The target is a bacterial four helix bundle protein.

Target sequence: MQRFTELKVWQRAHALVLEVYRISASFPQEERFGVTSQLRRAITSVPTNIAEGSRRQGQQEYSRFLNVAQSSAAETEYLLILCRDLGYLSPAAFDRLTADLDEVARMLHGLRSKVDRA

Starting minibinder sequence: MKKLKKDSKYFKFFIKHAALFFKAKSKRYGTKTGGQLPSLEKLFSSFSDKTLAKLRKNFKKNQKKDPRFKKLKQ

The predicted pose of the binder on its target:
């Protein structure tokens, strides 16, 4: 059984969680239980579901957790667009975060395809 | 007060666009759609109509520059 901390997709998703927490710490306090909370929940769900899926003994269960991770990545992308358009993210930060997130989404797709074949 | 946030044209605009966004992602990745909408509905309900109007204006301006949203034009 491979430890999830050795999975490249998990490592990148984990790093992205830390970056989102760091950047969103400067969001307005009125968003503490609004968009900030939603964004942090969505991005954290990505590595959490990768880790939970990797601990399952069945390929079908693993694939289901990876599907949830993919859905959470899509939700994160939408929330980042909102944060940009609310004025909370600079264009440079938005571009960097969405590029990193798109890479994670591509890696999730590849991993899920391998799991579904095995 | 009788006017619900859900009746706002700006609220309806964003719910429609969110649904289209997640439908496109579902088609690309085979993920289930609709699971994200209840939490987004609550988030949009927390914004004033002035905030939603500003958000819609910025969204439309930035949409022209972002190819990810070209198929979401309505």
């Amino acid at each position: 059984m491979q430890r999830f901390t050795e999975l490249k997709v998990w490592q990148r998703a984990h790093a992205l969680v830390l970056e989102v927490y760091r950047i969103s710490a400067s969001f307005p306090q009125e968003e503490r239980f609004g968009v900030t909370s939603q964004l942090r929940r969505a991005i954290t769900s990505v590595p959490t579901n990768i880790a939970e899926g990797s601990r399952r003994q069945g390929q079908q269960e693993y694939s289901r957790f990876l599907n949830v991770a993919q859905s959470s990545a899509a939700e994160t992308e939408y929330l980042l667009i909102l944060c940009r358009d609310l004025g909370y993210l600079s264009p440079a930060a938005f571009d960097r975060l969405t590029a990193d997130l798109d890479e994670v989404a591509r890696m999730l797709h590849g991993l899920r395809s391998k799991v579904d074949r095995a | 007060m009788k006017k619900l946030k859900k009746d706002s044209k700006y609220f309806k605009f964003f719910i429609k666009h969110a649904a289209l966004f997640f439908k496109a992602k579902s088609k690309r990745y085979g993920t289930k759609t609709g699971g994200q909408l209840p939490s987004l509905e609550k988030l949009f309900s927390s914004f004033s109509d002035k905030t939603l109007a500003k958000l819609r204006k910025n969204f439309k301006k930035n949409q022209k520059k972002d190819p990810r949203f070209k198929k979401l034009k309505q």

Every structure and every mutation's effect described here came from computational prediction, not from measurement.

The first step made two mutations in the starting binder, Lys32→Met in a loop and Phe44→Ser in helix 2. Lys32 had only grazed the target's Asn67 and Ser71, whereas Phe44 had rested against its Tyr78 and Leu82. The pair ranked lower and was dropped. The binder shifted, and Met32 reached the target's Gln70 and Ser71, but Ser44 found no lasting partner. Losing a hydrophobic contact at position 44 was a plausible cause, though the two mutations were not separated.

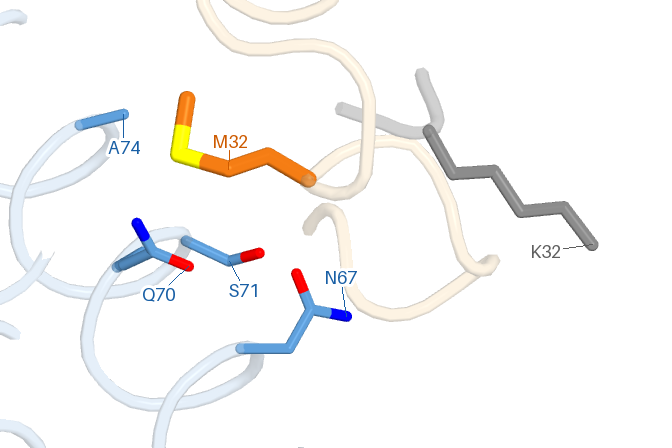
Lys32→Met, with the old binder laid onto the new pose: old side chain gray, new one orange, and target residues Asn67, Gln70, Ser71 and Ala74 blue. Here and below, any dashes link polar atoms that lie close in one sampled model; the discussion ignores those that don't recur across predictions.

The template, meaning the best design so far, next received Phe59→Leu in helix 3, where the phenyl ring had lain against the target's Ile81. The predicted effect was positive, and Leu59 was carried forward. The leucine only brushed the target's Ile81, Arg84 and Asp85, but elsewhere binder Leu40 met target Leu79, and the backbone of binder Gly30 hydrogen-bonded to target Arg112. A smaller side chain may have let the rest of the binder settle better.

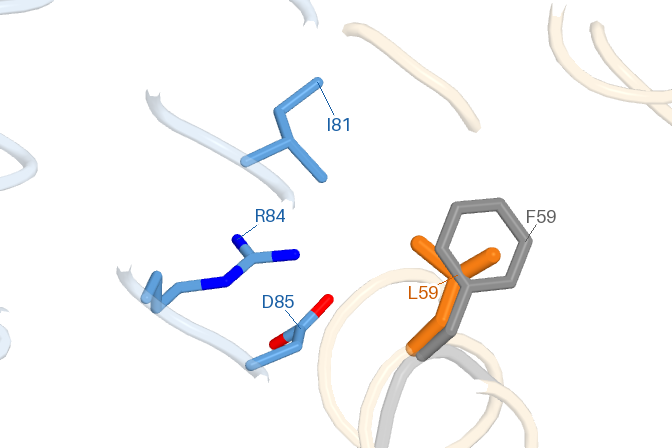
Phe59→Leu beside target residues Ile81, Arg84 and Asp85.

Leu43→Asp changed a helix 2 residue that had covered the target's Gly34 and Val35. This was predicted to weaken binding greatly. In a shifted pose, Asp43 touched the target's Gln38 and Leu79 and formed a salt bridge with its Arg41, but also approached its negatively charged Glu75. The new ion pair probably could not repay that repulsion and the lost nonpolar contact.

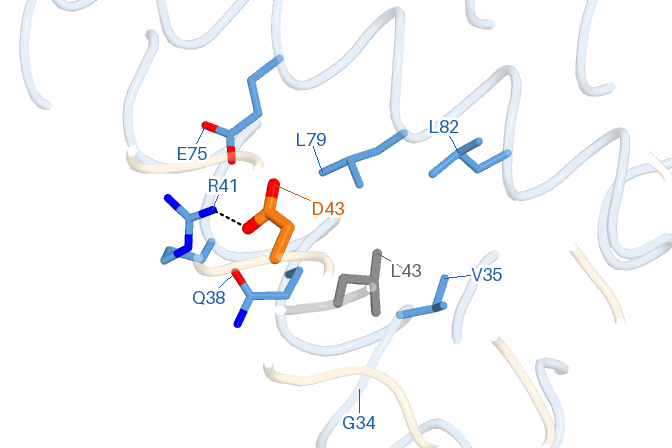
Leu43→Asp among target residues including Gly34, Val35, Gln38, Arg41 and Glu75.

The next step combined Lys25→Tyr in helix 1 with Leu40→Gly in helix 2. Lys25 had touched the target's Ala74 and paired with its Glu77, while Leu40 had contacted its Tyr78 and Leu79. The ranking hardly moved, so the template stayed. Tyr25 kept the alanine contact without the salt bridge, and Gly40 made no stable contact. Gains elsewhere, including a hydrogen bond from binder Tyr29 to target Asp102, may have offset the losses.

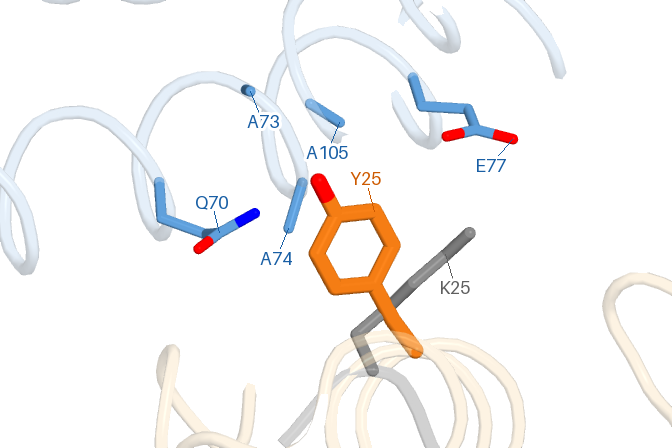
Lys25→Tyr near target residues Gln70, Ala73, Ala74, Glu77 and Ala105.

Phe14→Met in helix 1 came together with Lys32→Asp in the following loop. Phe14 had skimmed the target's Tyr78 and Leu82, and the backbone of Lys32 had hydrogen-bonded to its Asn67. The predicted effect was neutral, and neither was kept. Met14 remained just as peripheral, while the backbone of Asp32 bonded to target Ser71 instead. Tolerance of a charge reversal suggested that the side chain at position 32 mattered little.

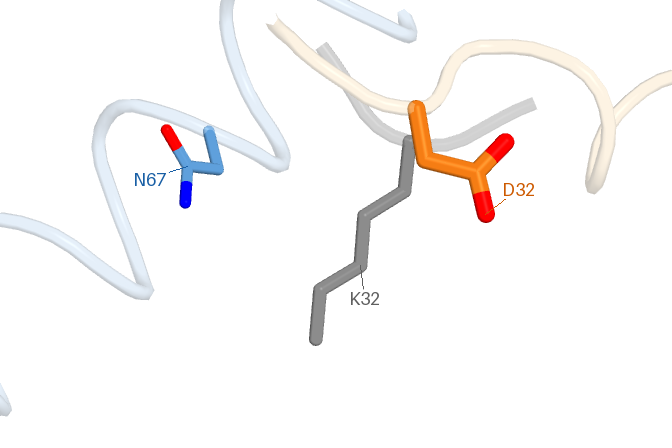
Lys32→Asp beside target residue Asn67.

Ala18→Gly and Phe21→Ile both fell in helix 1. Both original residues had leaned on the target's Tyr78, and Phe21 on its Glu77 as well. The variant ranked far worse and could not be placed reliably on the target, leaving no contacts to interpret. Glycine tends to destabilize helices, and branched isoleucine cannot reproduce a flat ring, so either mutation could have been responsible.

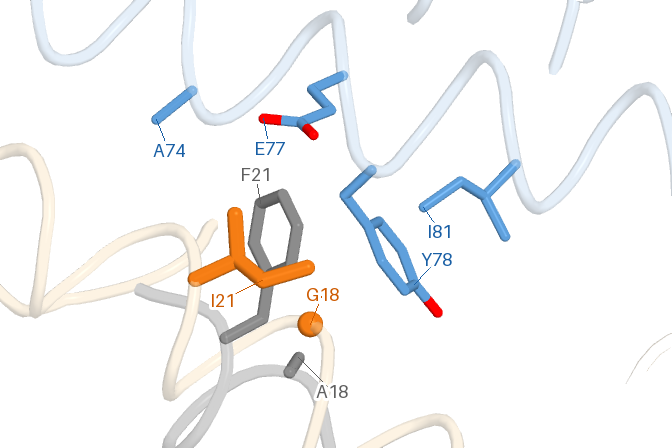
Phe21→Ile and Ala18→Gly with target residues Ala74, Glu77, Tyr78 and Ile81.

In helix 3, Asn62→Tyr replaced a residue that had lain against the target's Arg84 and hydrogen-bonded to its Asp85. The mutation was expected to hurt badly. Tyr62 still bonded to the aspartate but lost the arginine, and the binder's Phe44 and Phe69 came away from target Leu82 and Ile81, respectively. The ring was probably too bulky for a site that suited a compact amide.

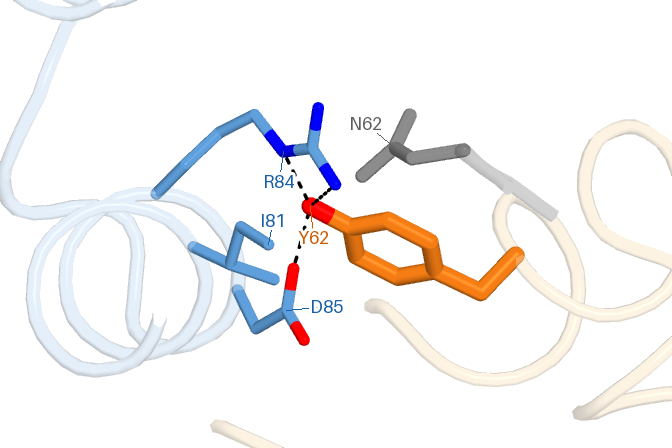
Asn62→Tyr beside target residues Ile81, Arg84 and Asp85.

Another step paired Phe21→Ser in helix 1 with Leu40→Phe in helix 2. Phe21 had contacted the target's Glu77 and Tyr78, and Leu40 its Tyr78 and Leu79. The predicted effect was strongly negative, and no trustworthy binding arrangement emerged. Removing a ring from one neighbor of that tyrosine and adding bulk to another may have spoiled the fit, but the blame could not be divided.

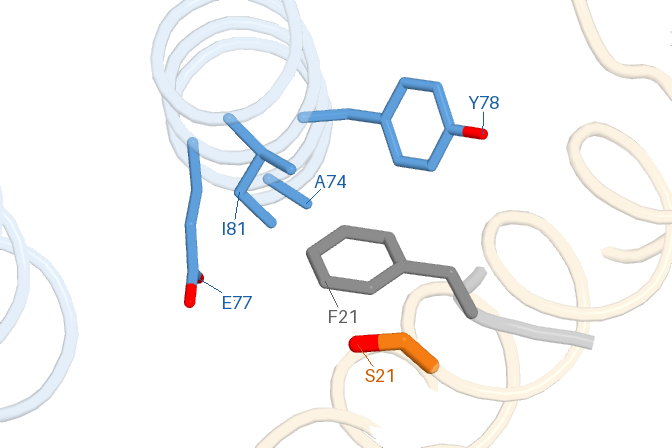
Phe21→Ser, with the variant laid onto the earlier design's pose, near target residues Ala74, Glu77, Tyr78 and Ile81.

Phe44→Trp enlarged the helix 2 ring that had sat against the target's Tyr78 and Leu82. This design ranked far below the template, and its position on the target became uncertain. Tryptophan is also aromatic and largely hydrophobic, so the likeliest explanation was a lack of room for its double ring.

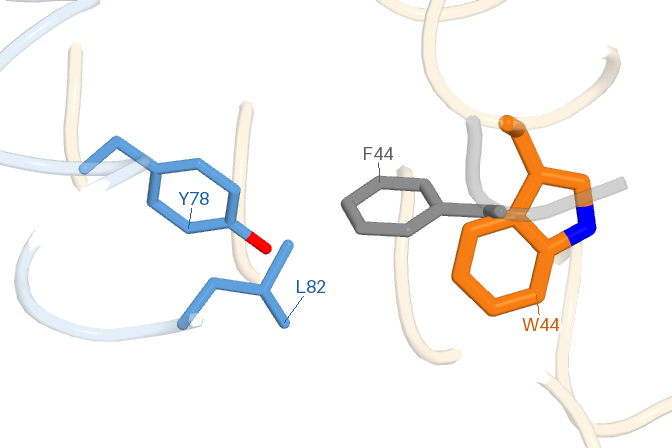
Phe44→Trp with target residues Tyr78 and Leu82.

Two helix 3 mutations followed, Leu55→Ile and Asn58→Glu. Leu55 had touched the target's Leu82, Asp85 and Leu86, and Asn58 had nestled against that aspartate, hydrogen-bonding to its backbone. Together they were predicted to weaken binding substantially. The pose moved, Ile55 kept only the two leucines, and Glu58 scarcely reached the aspartate. Glutamate cannot donate a hydrogen bond as asparagine does, and it brings a like charge, which may explain the result, though isoleucine's branching could also have contributed.

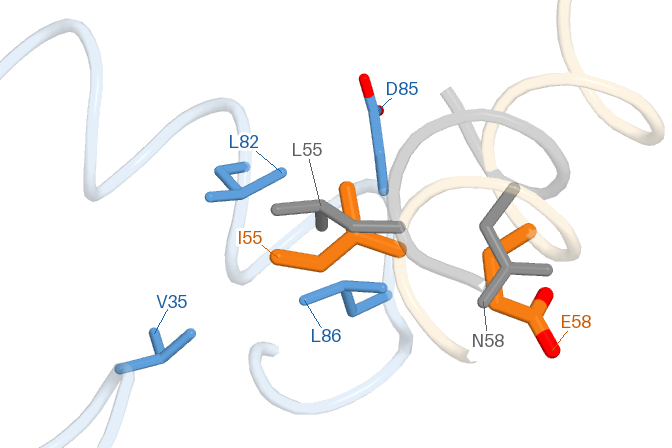
Leu55→Ile and Asn58→Glu, with the old binder laid onto the new pose, near target residues Val35, Leu82, Asp85 and Leu86.

Gln36→Asn shortened a helix 2 side chain that had touched the target's Glu75 and hydrogen-bonded to the backbone of its Ser71. It ranked about level with the template and was not adopted. Asn36 stayed against the glutamate and now bonded to it, so one polar contact apparently stood in for another.

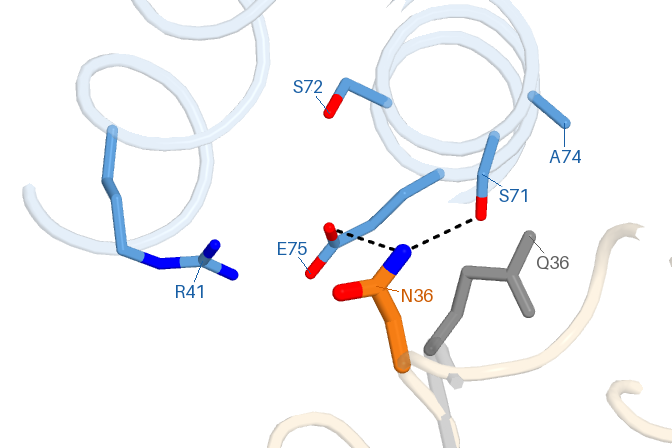
Gln36→Asn among target residues Arg41, Ser71, Ser72, Ala74 and Glu75.

At the end of helix 1, Tyr29→Asn removed a ring that had rested on the target's His109. This was expected neither to help nor to hurt, and the tyrosine stayed. Asn29 made only glancing contact with target Gln70 and His109, while the binder's Thr31 and Phe47 picked up target Asn67 and Leu86, respectively. The ring's contribution seemed modest or easily replaced.

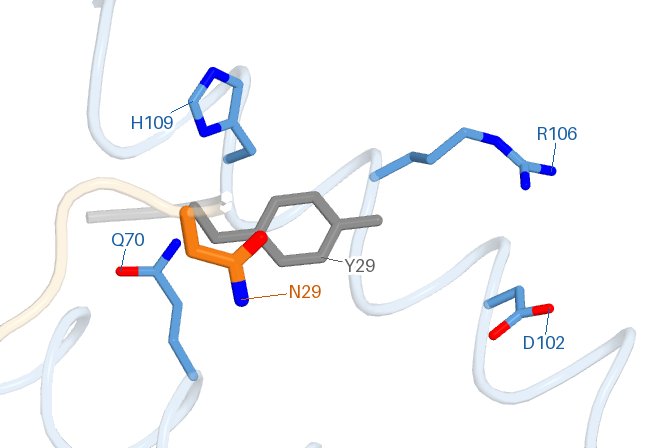
Tyr29→Asn near target residues Gln70, Asp102, Arg106 and His109.

Gly30→Trp and Asp66→Val altered two separate loops. The backbone of Gly30 had bonded to the target's Arg112, and Asp66 had formed a salt bridge with its Arg84. The combination ranked worse. Trp30 merely grazed target Ser71, Val66 had no consistent partner, and binder Tyr29 left target His109. Losing either glycine's flexibility or the ion pair could have accounted for the drop.

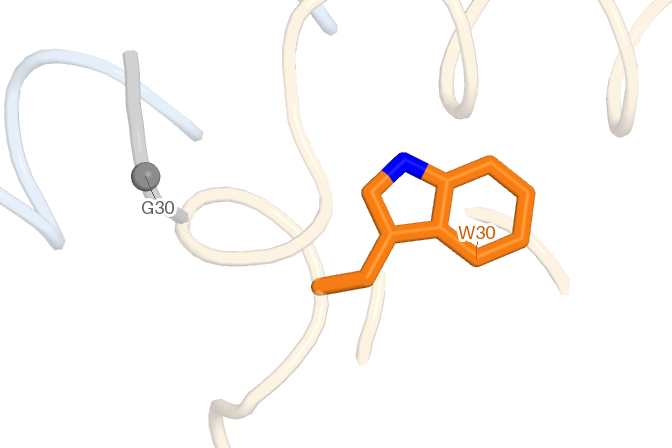
Gly30→Trp, with the old binder laid onto the new pose and no target residue close enough to be drawn.

His17→Phe changed a helix 1 residue that had both pressed against the target's Tyr78 and hydrogen-bonded to it. A large negative effect was predicted. Phe17 still touched the tyrosine but had no polar atom to bond with it, and the binder also lost backbone hydrogen bonds to target Arg112 and Asn67. A ring alone was apparently insufficient, perhaps because histidine's directional bond helped to align the binder.

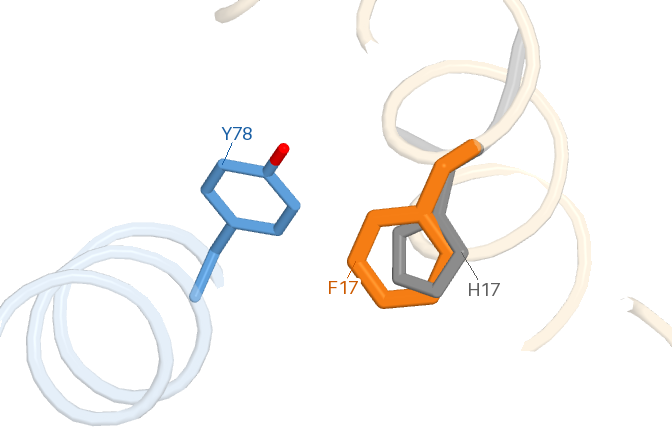
His17→Phe beside target residue Tyr78.

Leu43→Ser in helix 2 was then tried with Leu55→Met in helix 3. Leu43 had lain over the target's Gly34 and Val35, and Leu55 against its Leu82, Asp85 and Leu86. The pair ranked much lower. Ser43 hydrogen-bonded to target Gln38, and Met55 retained both leucine contacts. As with aspartate earlier, a polar residue at position 43 seemed a poor exchange for leucine, although the methionine could not be cleared.

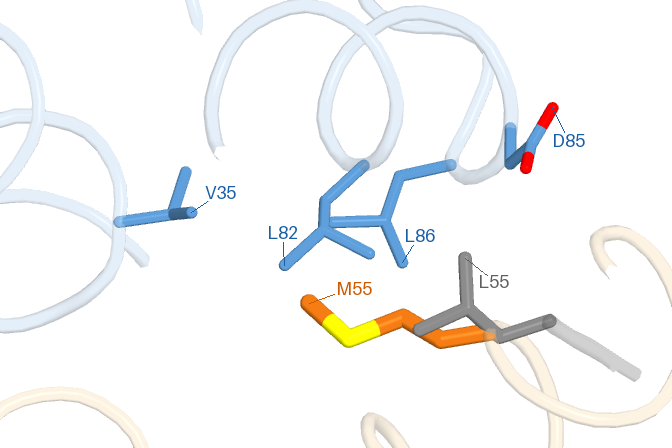
Leu55→Met near target residues Val35, Leu82, Asp85 and Leu86.

Phe47→Tyr, in the loop after helix 2, accompanied Leu55→Ala in helix 3. Phe47 had only brushed the target's Glu31 and Leu86, while Leu55 had contacted its Leu82, Asp85 and Leu86. This step was predicted to strengthen binding, and both mutations joined Leu59 in the template. Tyr47 settled against target Glu31 and Leu86 and hydrogen-bonded to the glutamate, whereas Ala55 hardly reached the target. The added hydroxyl may have anchored the loop, and alanine may have made room, but neither was tested alone.

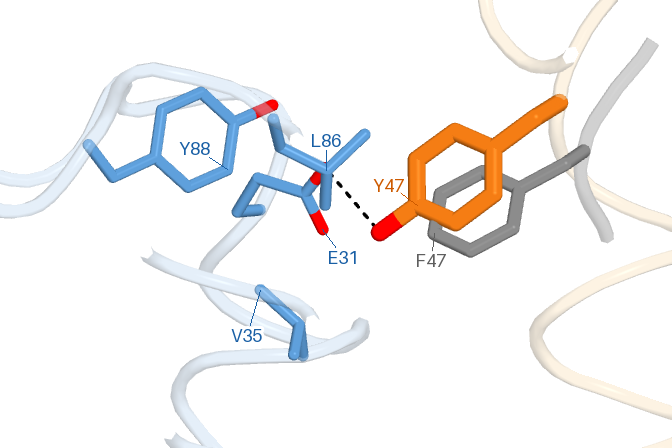
Phe47→Tyr among target residues Glu31, Val35, Leu86 and Tyr88.

Phe44→Leu revisited the helix 2 position facing the target's Tyr78 and Leu82. The ranking was essentially unchanged, so phenylalanine remained. Leu44 held on to target Leu82 but not the tyrosine. Taken with the serine and tryptophan variants, this suggested a need for moderate hydrophobic bulk, aromatic or otherwise.

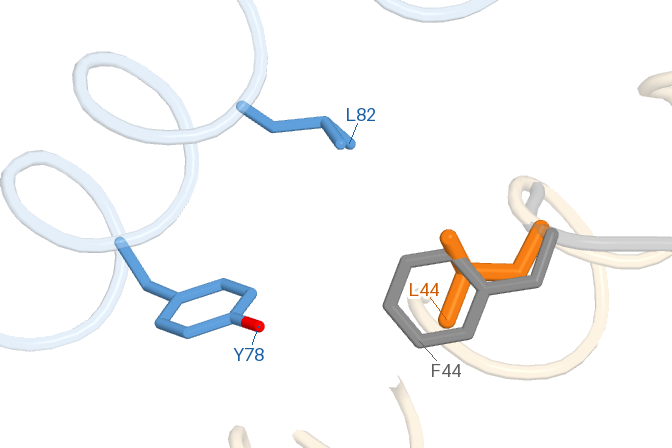
Phe44→Leu with target residues Tyr78 and Leu82.

Thr31→Val and Asp66→Leu made two loop positions nonpolar. Thr31 had touched the target's Gln70, and Asp66, no longer in a salt bridge in this template, had just skimmed its Phe94. No appreciable effect was predicted, and the template stood. Val31 contacted target Gln70 and Ser71, while Leu66 made no persistent contact. Neither polar group appeared essential in this setting.

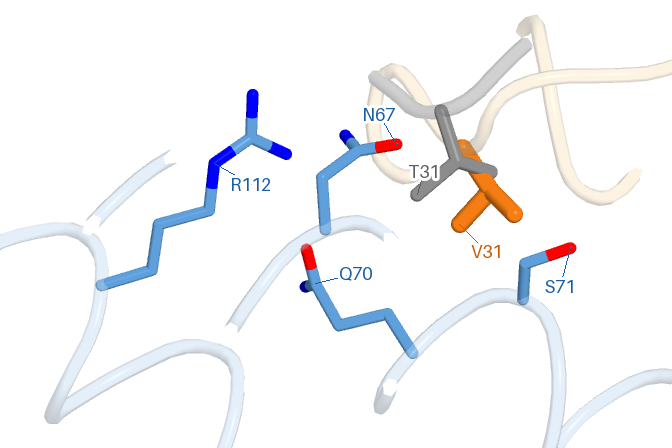
Thr31→Val near target residues Asn67, Gln70, Ser71 and Arg112.

Tyr47→Lys and Arg68→His also fell in loops. Tyr47 had lain against the target's Glu31 and Leu86, bonding to the former, and Arg68 had lightly touched its Phe94, Asp95 and Thr98. The pair was expected to hurt and was discarded. Lys47 formed a salt bridge with the glutamate but lost the ring's packing, and His68 had no stable partner. An ion pair was probably worth less here than tyrosine's combined contacts, though the histidine may have shared the blame.

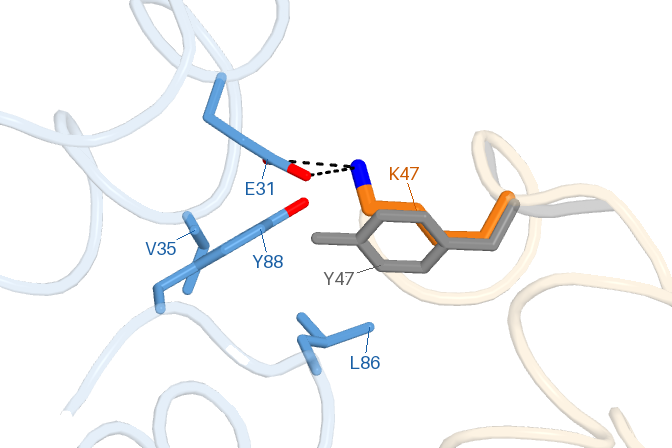
Tyr47→Lys among target residues Glu31, Val35, Leu86 and Tyr88.

The best design overall carried Phe47→Tyr, Leu55→Ala and Phe59→Leu. It ranked far higher than the starting binder, and its interface was predicted with confidence.

Final sequence: MKKLKKDSKYFKFFIKHAALFFKAKSKRYGTKTGGQLPSLEKLFSSYSDKTLAKARKNLKKNQKKDPRFKKLKQ

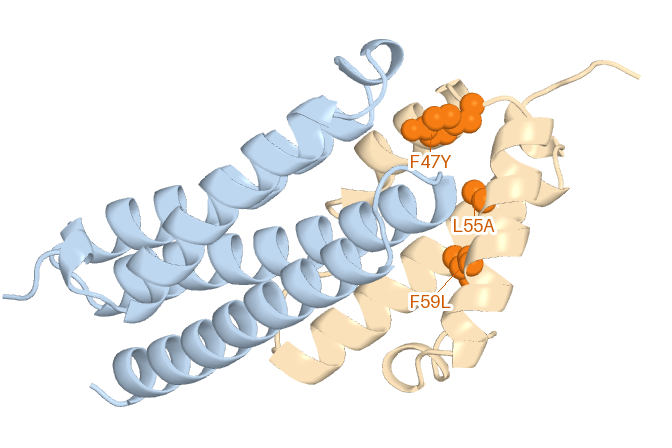
The whole final complex, with the target pale blue, the binder pale orange and the side chains that differ from the start as orange spheres.

The predictions favored a binder that closely surrounded the target's Tyr78. The binder's His17, Ala18, Phe21, Phe22, Leu40 and Phe44 did this, with position 17 apparently needing a hydrogen-bonding side chain and position 44 a hydrophobic one such as phenylalanine or leucine. They also favored nonpolar Leu43 over the target's Gly34 and Val35, and the compact amides Asn58 and Asn62 at its Asp85. The gains came from leucine in place of a ring at binder position 59, and from tyrosine at 47, reaching target Glu31, together with alanine at 55.

Binder positions 14, 25, 29, 31, 32, 36, 40 and 66 each tolerated at least one substitution, often as part of a pair. The predictions argued against larger rings at 44 or 62, phenylalanine at 17 and polar residues at 43. On the weaker evidence of paired mutations, they also discouraged disturbing the binder's Ala18, Phe21, Gly30 or Asn58, or trading the packing of its Tyr47 for a salt bridge.